# Substitutions in an antibody Fv against a polymerase nucleotidyl transferase domain-containing protein

Target, from the Terrabacteria group: MIEEIRRFMRRVGVVHAIFFGSRQRGDNRPHSDLNLVLLDERFAGQKLGRLLPELQEAWKIDLHLELLPSSPEEFEEMQEWNTLAREAAESGLHIDIQEDTNEECDR

Starting Fv, with each chain numbered sequentially: VH: EVQLVESGGDLVKPGGSLKLSCAASRFTFSSYAMSWVRQTPDKRLEWVATILGSTGKTYYPDSVKGRFTISRDNAKNTLYLQMSSLRSEDTAMYYCARFDNYGDDYWGQGTSVTVSS VL: DVVMTQTPLSLPVSLGDQASISCRSSQSSLPYSASLFLHWYLQKPGQSPKVLMYKAKNRASGVSDRFSGSGSGTDFTLKISRVEAEDLGVYFCSQQLTPAVTFGAGTKLELK

The predicted pose of the binder on its target:
């Protein structure tokens, strides 16, 4: 599961995510949603409806994906009015990947 | 058991001012965003304002922006709504609320504001 | 601006009837993401609103299994399998994607 999440993050160009909820803890039902926070400054102040079709299409697993795309600053604020954001921050598994940097050895 | 108790509702004339208070207890007040919501006589609910606990950042709909100011005193566990330039359409029951996504929404009993000549 | 369109505005019933209330968001609800917070409230006479359903489909604590929620995207439905006297009142849907909250106009569930 973690490696599938990393592949998804590469497809959408996000390097910071938080995997949380029952599936992250391992006490989920077989068809439970996968809960994922995506942290990127691109998500600041945006109407998510324009981005979500692209994000959802990149998810290739036959499970419902519950996404929480947010800027880091807005995610901290969200914890004051959103219990899922608080749960993710307090108990979630942080997943970080490296962007592809196109290695150039000679210059 | 979260408790929210509003006060300060009154009868006022158009153009007048009024300050509402909400006493909060039995939760860590400073850790939560707090909101005011009003219910007009036709029973419609309208969000009025929200204030964050940590930063004090505020949010308003266009209908009250510039006329209403939400504020909080975290040391006193009290939420406020300063209303000015009141209009007849501001007549409503005003609720203090703490919203959440797991059914932990809490609403006070409300305080009544009537704006009438 | 997000608008929540709720239908019907009045729903007369007899006790034991099935009831169905619809809510439509003018803003596309996000793909089942944690930022989608469609809730249902019930306001009984003389009381403040109380949460009935959260995240569209989940019953709040103490809510009868006669209530069920469905829907996704922009269209959501609350159903009551057998209306009882304690169910009478005004039902509101709401959505909160930011610190701002949007409410539907309400549906009054009342006896014929």
């Amino acid at each position: 599961m973690i490696e599938e999440i990393r592949r998804f993050m590469r497809r959408v160009g996000v390097v910071h995510a938080i995997f949380f909820g029952s599936r992250q803890r391992g006490d989920n039902r077989p068809h439970s949603d996968l809960n994922l926070v995506l942290l990127d400054e691109r998500f600041a102040g945006q109407k998510l409806g324009r981005l979500l079709p692209e994000l959802q299409e990149a998810w290739k697993i036959d499970l419902h994906l519950e996404l929480l795309p947010s800027s880091p600053e807005e995610f901290e604020e969200m914890q004051e009015w959103n219990t899922l954001a608080r749960e993710a921050a307090e108990s979630g598994l942080h997943i970080d990947i490296q962007e592809d940097t196109n290695e150039e050895c000679d210059r | 058991e979260v408790q929210l108790v509003e006060s300060g509702g009154d009868l006022v004339k158009p153009g007048g001012s009024l300050k509402l208070s909400c006493a909060a207890s039995r939760f860590t007040f400073s850790s939560y965003a707090m909101s005011w919501v009003r219910q007009t006589p036709d029973k419609r609910l309208e969000w009025v304002a929200t204030i964050l606990g940590s930063t004090g950042k505020t949010y308003y709909p266009d209908s009250v922006k510039g006329r209403f100011t939400i504020s909080r005193d975290n040391a006193k566990n009290t939420l406020y709504l300063q209303m000015s330039s009141l209009r007849s359409e501001d007549t409503a029951m005003y609720y203090c609320a703490r919203f959440d996504n797991y059914g932990d929404d809490y609403w006070g009993q409300g305080t009544s504001v009537t704006v009438s000549s | 601006d997000v608008v929540m369109t709720q239908t019907p505005l009045s729903l007369p019933v007899s006790l034991g009837d099935q009831a169905s209330i619809s809510c439509r968001s003018s803003q596309s609800s996000l793909p089942y993401s944690a930022s989608l917070f469609l809730h249902w409230y019930l306001q009984k006479p003389g009381q403040s609103p109380k949460v009935l359903m959260y995240k569209a489909k989940n019953r709040a604590s103490g809510v009868s299994d006669r209530f069920s929620g469905s829907g996704s995207g922009t269209d959501f439905t609350l159903k009551i399998s057998r209306v009882e006297a304690e169910d009478l009142g005004v039902y509101f849907c709401s959505q909160q994607l930011t610190p701002a909250v949007t409410f539907g106009a309400g549906t009054k569930l009342e006896l014929k």

All structures and effects on binding were computed, and none was measured by experiment.

## 1. Light T98S

Light T98, in CDR-L3, only grazed target W81. With serine in its place, predicted affinity was flat. S98 grazed the same ring, suggesting that the threonine methyl contributed little. Light Y32 lost contact with target H64, and the starting design remained the incumbent.

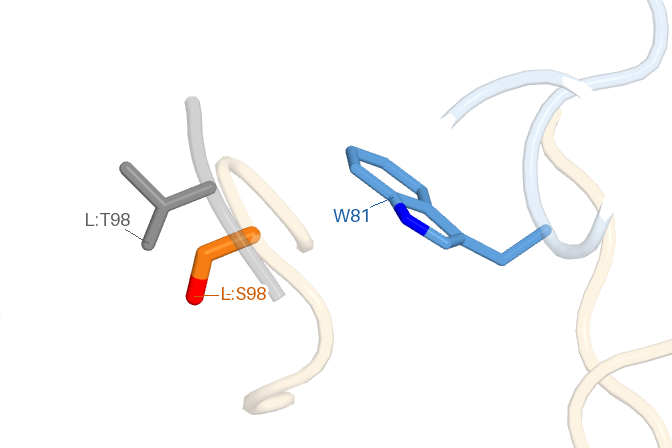
Light T98S beside target W81, with the old side chain gray, the new one orange and target residues blue. The close-ups each come from a single predicted structure, whose polar contacts are dashed; the text goes by what most predictions agree on, which may be fewer bonds.

## 2. Heavy N101R

Heavy N101, in CDR-H3, packed against target N82. The binding outlook for the arginine mutant was likely neutral. R101 kept that contact and added packing and a backbone hydrogen bond with target W81, but its charge found no partner. The substitution was dropped.

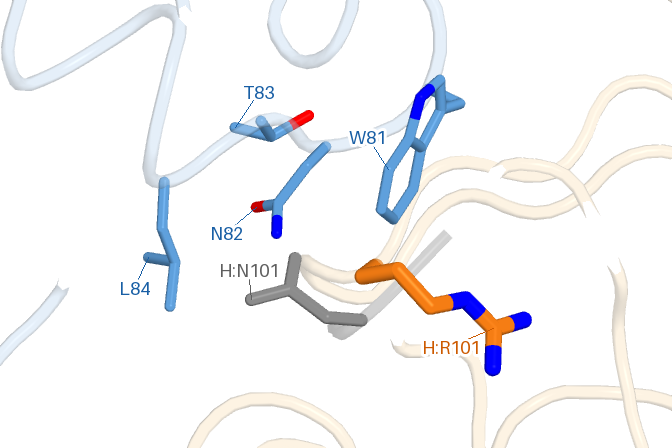
Heavy N101R with target W81, N82, T83 and L84.

## 3. Light L30M and P31V

In CDR-L1, light L30 lay against target L48 and L52, and light P31 against target L52 and Q56. Replacing both made no predicted difference to complex formation. M30 made only glancing contacts, while V31 packed on target L48 and L55. One set of largely hydrophobic contacts had apparently been traded for another, and neither substitution was kept.

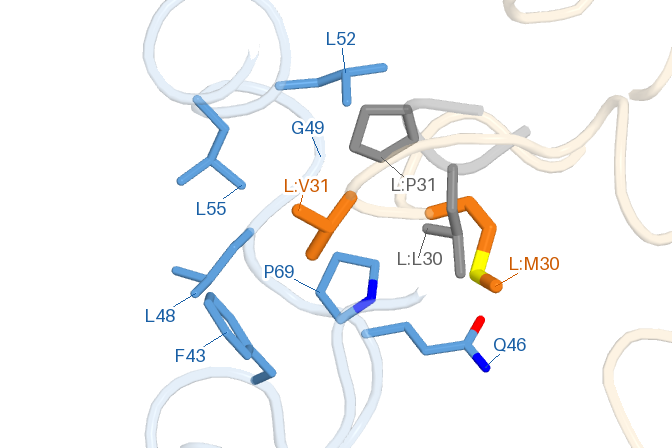
Light L30M and P31V near target L48, L52 and L55, with the old binder laid onto the new pose.

## 4. Heavy T55S

Heavy T55, in CDR-H2, had no steady contact with the target. The serine mutant was expected to bind more strongly and became the incumbent.

The pose shifted, and S55 hydrogen-bonded to target E80 through both backbone and side chain, while heavy S54 lost its side-chain bond there. Heavy L52 gained packing on target W81, and heavy N101 gained bonds to target T83. The smaller, unbranched serine may have let the loop settle around the E80 carboxylate.

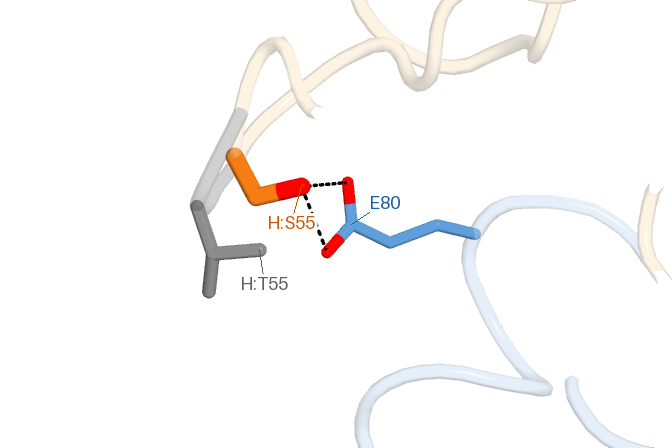
Heavy T55S beside target E80.

## 5. Heavy Y102P

Heavy Y102, in CDR-H3, packed on target L84 and E87 and hydrogen-bonded to the latter. Proline brought no computed change in binding. P102 retained only the L84 contact, while heavy K57 gained a salt bridge to target E73. Such rearrangements may have offset the loss, or the E87 bond mattered little. Tyrosine stayed.

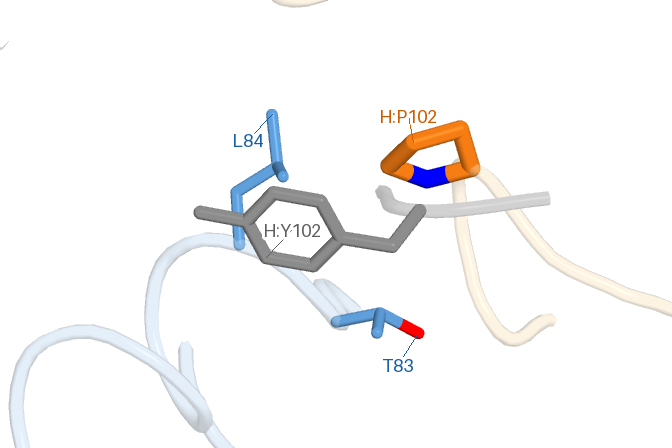
Heavy Y102P near target T83 and L84, with the old binder laid onto the new pose.

## 6. Heavy Y102K

The same tyrosine, lying against target L84 and E87, was next changed to lysine. Predicted affinity stayed level, and the incumbent stood. K102 packed on target T83 and L84 and formed a salt bridge with E87. Tyrosine, proline and lysine all reached L84, so some packing there may have been enough.

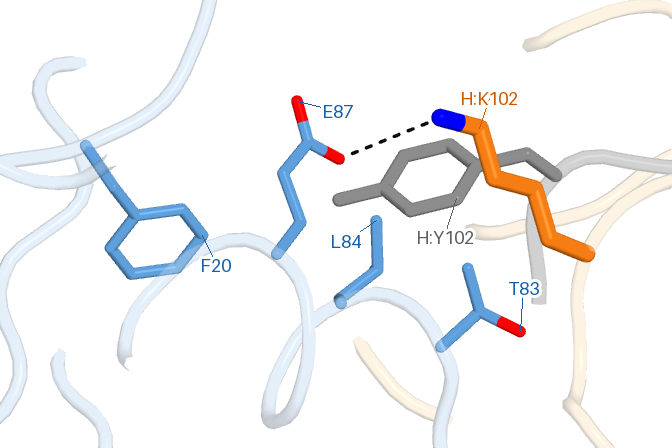
Heavy Y102K with target F20, T83, L84 and E87.

## 7. Light L30Y

In the incumbent, light L30 merely brushed target L48, G49 and L52. The outlook for binding with tyrosine was probably neutral. Y30 brushed only target L52, so the larger ring seemed to find no surface to cover. Leucine was retained.

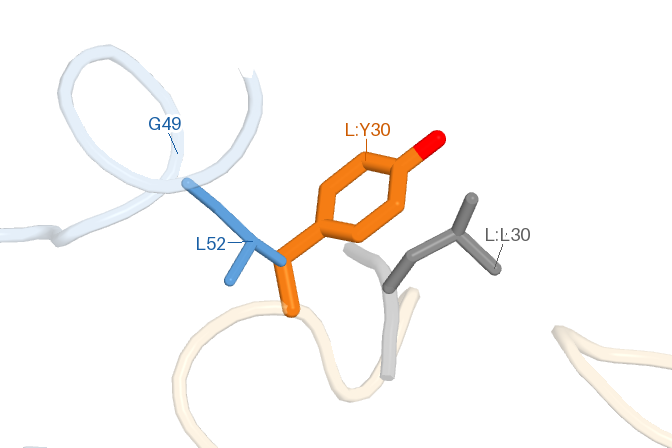
Light L30Y near target G49 and L52.

## 8. Heavy G53P

Heavy G53, in CDR-H2, made only faint contact with target E80. Proline gave a predicted gain in complex formation, and this mutant became the incumbent. P53 packed against E80, offering a surface that glycine lacked. By restricting the backbone, its ring may also have steadied the loop that held this glutamate.

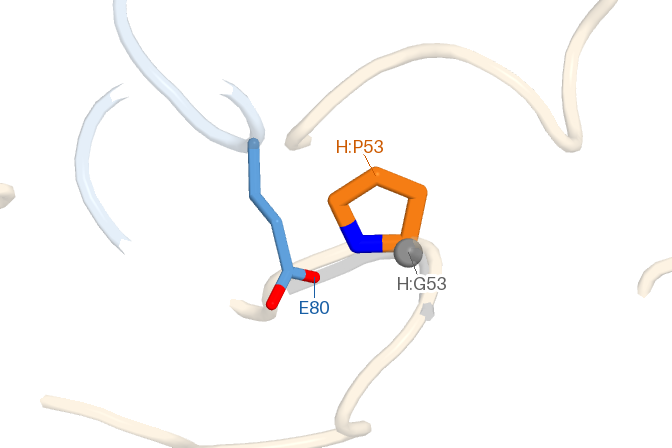
Heavy G53P beside target E80.

## 9. Heavy A33N and Y59H

Heavy A33, in CDR-H1, packed on target W81, and heavy Y59, in CDR-H2, hydrogen-bonded to target E77. The double mutant was expected to bind more weakly than the incumbent and was discarded.

N33 still met W81, but H59 scarcely reached E77, and heavy L52 lost its packing on that glutamate. A looser hold on E77 or a polar amide against the tryptophan could have been responsible, but the substitutions were not tested separately.

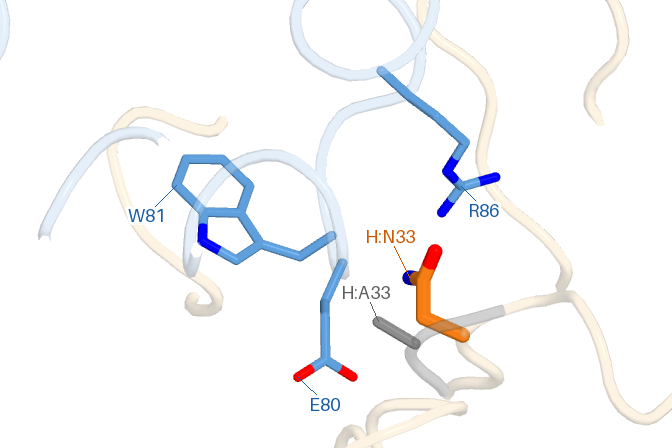
Heavy A33N with target E80, W81 and R86.

## 10. Light P31K and S33D

Light P31 packed on target L48. Light S33 packed on target E66 and L67, hydrogen-bonding to the E66 side chain and the L67 backbone. Together, the two substitutions increased computed binding strength, and both entered the incumbent.

K31 lay along target G45, Q46, L48 and P69. It hydrogen-bonded to the backbone of target F43, G45 and P69, made a backbone bond with Q46 and formed a salt bridge with E74. Backbone carbonyls and a carboxylate are natural partners for a lysine amine. D33, by contrast, lost the serine's bonds and sat near the like-charged E66. The new contacts plausibly outweighed that repulsion, although neither substitution was isolated.

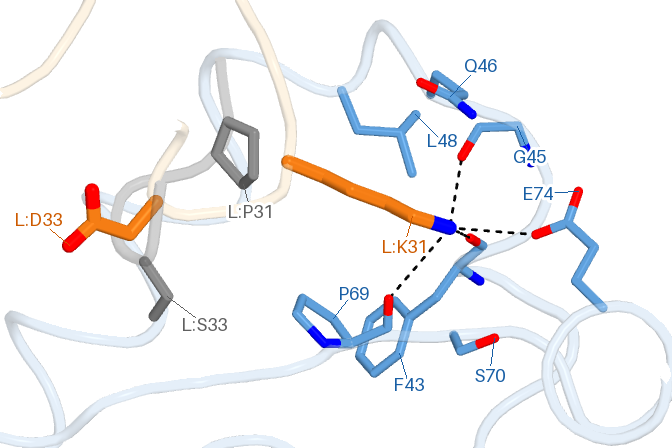
Light P31K and S33D with target F43, G45, Q46, L48, P69, S70 and E74.

## 11. Light T98S

Light T98, now skimming target Q46 as well as W81, was again changed to serine. Predicted affinity did not move. S98 skimmed the same residues, consistent with a peripheral position, and threonine was kept.

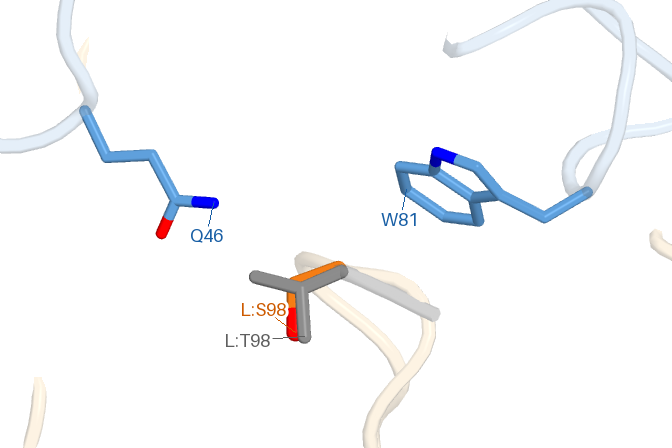
Light T98S near target Q46 and W81.

## 12. Heavy P53Y and light Q96I

Heavy P53 rested on target E80, and light Q96, in CDR-L3, on target W81. The binding outlook for the double mutant was likely negative, so the incumbent stood.

Both new residues kept those contacts, and Y53 added a backbone hydrogen bond to E80, but heavy A33 lost its packing on W81. Lost loop rigidity or a disturbed fit around W81 was possible, though the contacts did not single out either substitution.

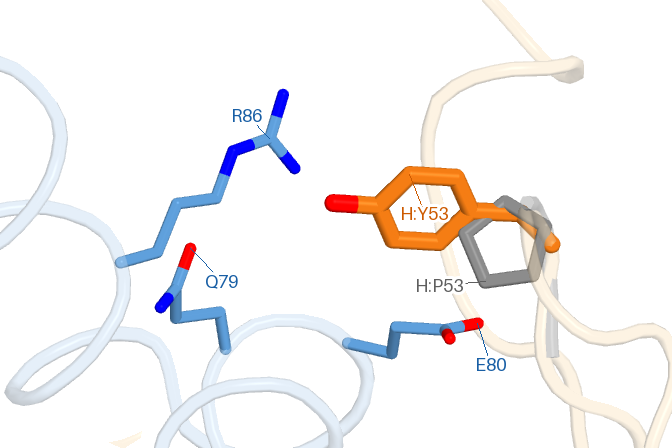
Heavy P53Y with target Q79, E80 and R86.

## 13. Light Y32I

Light Y32, in CDR-L1, packed on target L68 and P69. Isoleucine caused a predicted loss in complex formation and was rejected. I32 only grazed target L52, L67 and L68. Light K31 also lost contacts with target F43 and G45, and light S29 its backbone bond to target G49. The aromatic ring had probably helped to seat the whole loop.

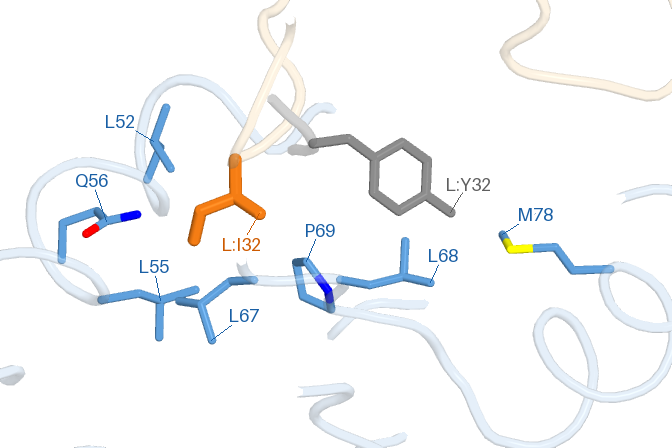
Light Y32I among target L52, L67, L68, P69 and M78.

## 14. Light Y32W

The same tyrosine, resting on target L68 and P69, was then replaced by tryptophan. This mutant was expected to bind on par with the incumbent and was not adopted. W32 preserved both contacts, reached target M78 and hydrogen-bonded to the P69 backbone. A broad aromatic face appeared to be the useful feature, with the extra contacts adding no clear benefit.

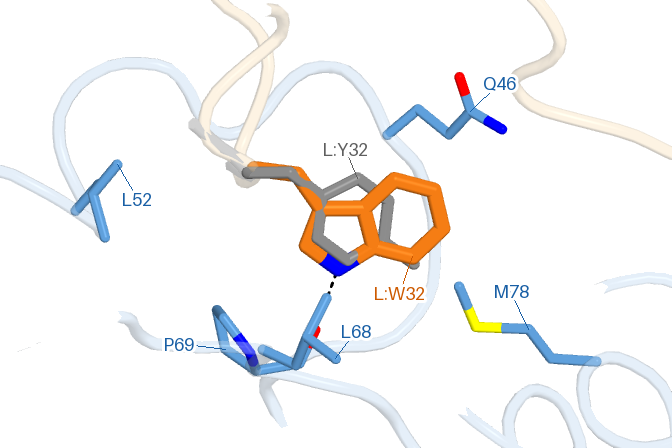
Light Y32W with target L68, P69 and M78.

## 15. Light F37M

Light F37, in CDR-L1, packed on target M78. Methionine left computed binding about the same. M37 packed on target N82 and L84 instead, and light Y32 lost contact with target P69. The flexible side chain seemingly found a comparable resting place, and phenylalanine was retained.

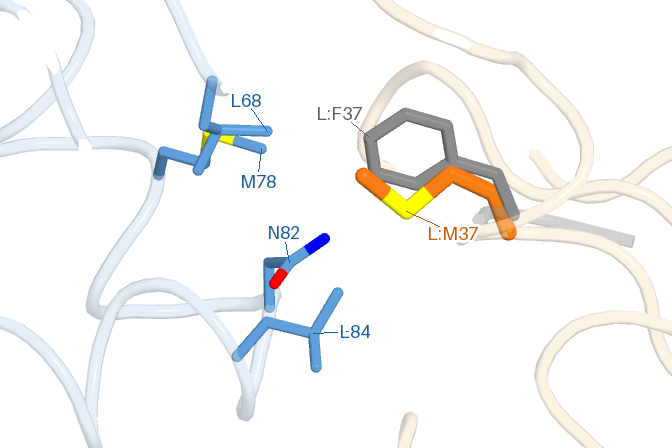
Light F37M with target L68, M78, N82 and L84.

## The final design

The best design combined heavy T55S and G53P with light P31K and S33D. It was predicted to bind far better than the starting Fv, with a confidently modelled interface.

Final sequence: VH: EVQLVESGGDLVKPGGSLKLSCAASRFTFSSYAMSWVRQTPDKRLEWVATILPSSGKTYYPDSVKGRFTISRDNAKNTLYLQMSSLRSEDTAMYYCARFDNYGDDYWGQGTSVTVSS VL: DVVMTQTPLSLPVSLGDQASISCRSSQSSLKYDASLFLHWYLQKPGQSPKVLMYKAKNRASGVSDRFSGSGSGTDFTLKISRVEAEDLGVYFCSQQLTPAVTFGAGTKLELK

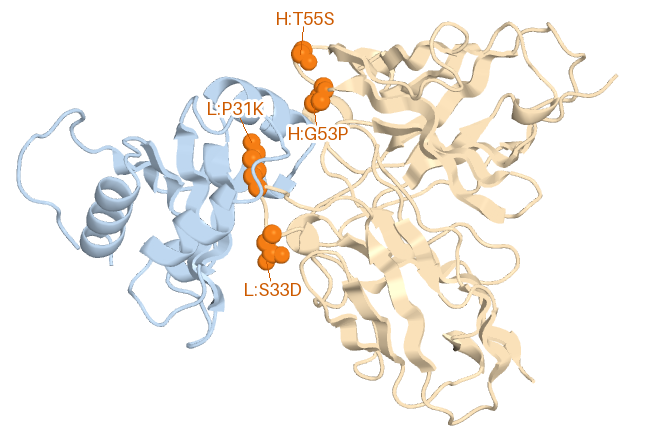
The final complex, with the target pale blue, the binder pale orange and the side chains that differ from the start as orange spheres.

## What the predictions favored

On the heavy side, the predictions favored a compact CDR-H2 around target E80, with proline at heavy 53 for packing and serine at heavy 55 for hydrogen bonding. Heavy K57 and Y59 held target E77, while heavy D100 and N101 bonded to target T83. Heavy A33 and L52 and light Q96 and P99 packed around target W81.

On the light side, the favored design placed lysine at light 31, among the target's backbone carbonyls and E74, and an aromatic ring at light 32, over target L68 and P69. Light K55 paired with target E66. Light D33 was carried along near that glutamate without evidence that it helped by itself.

Heavy 101 and 102 and light 30, 37 and 98 tolerated the substitutions tried, with no predicted gain. The changes to avoid were isoleucine at light 32 and the two pairs that disturbed contacts with target E77 or W81: heavy A33N with Y59H, and heavy P53Y with light Q96I.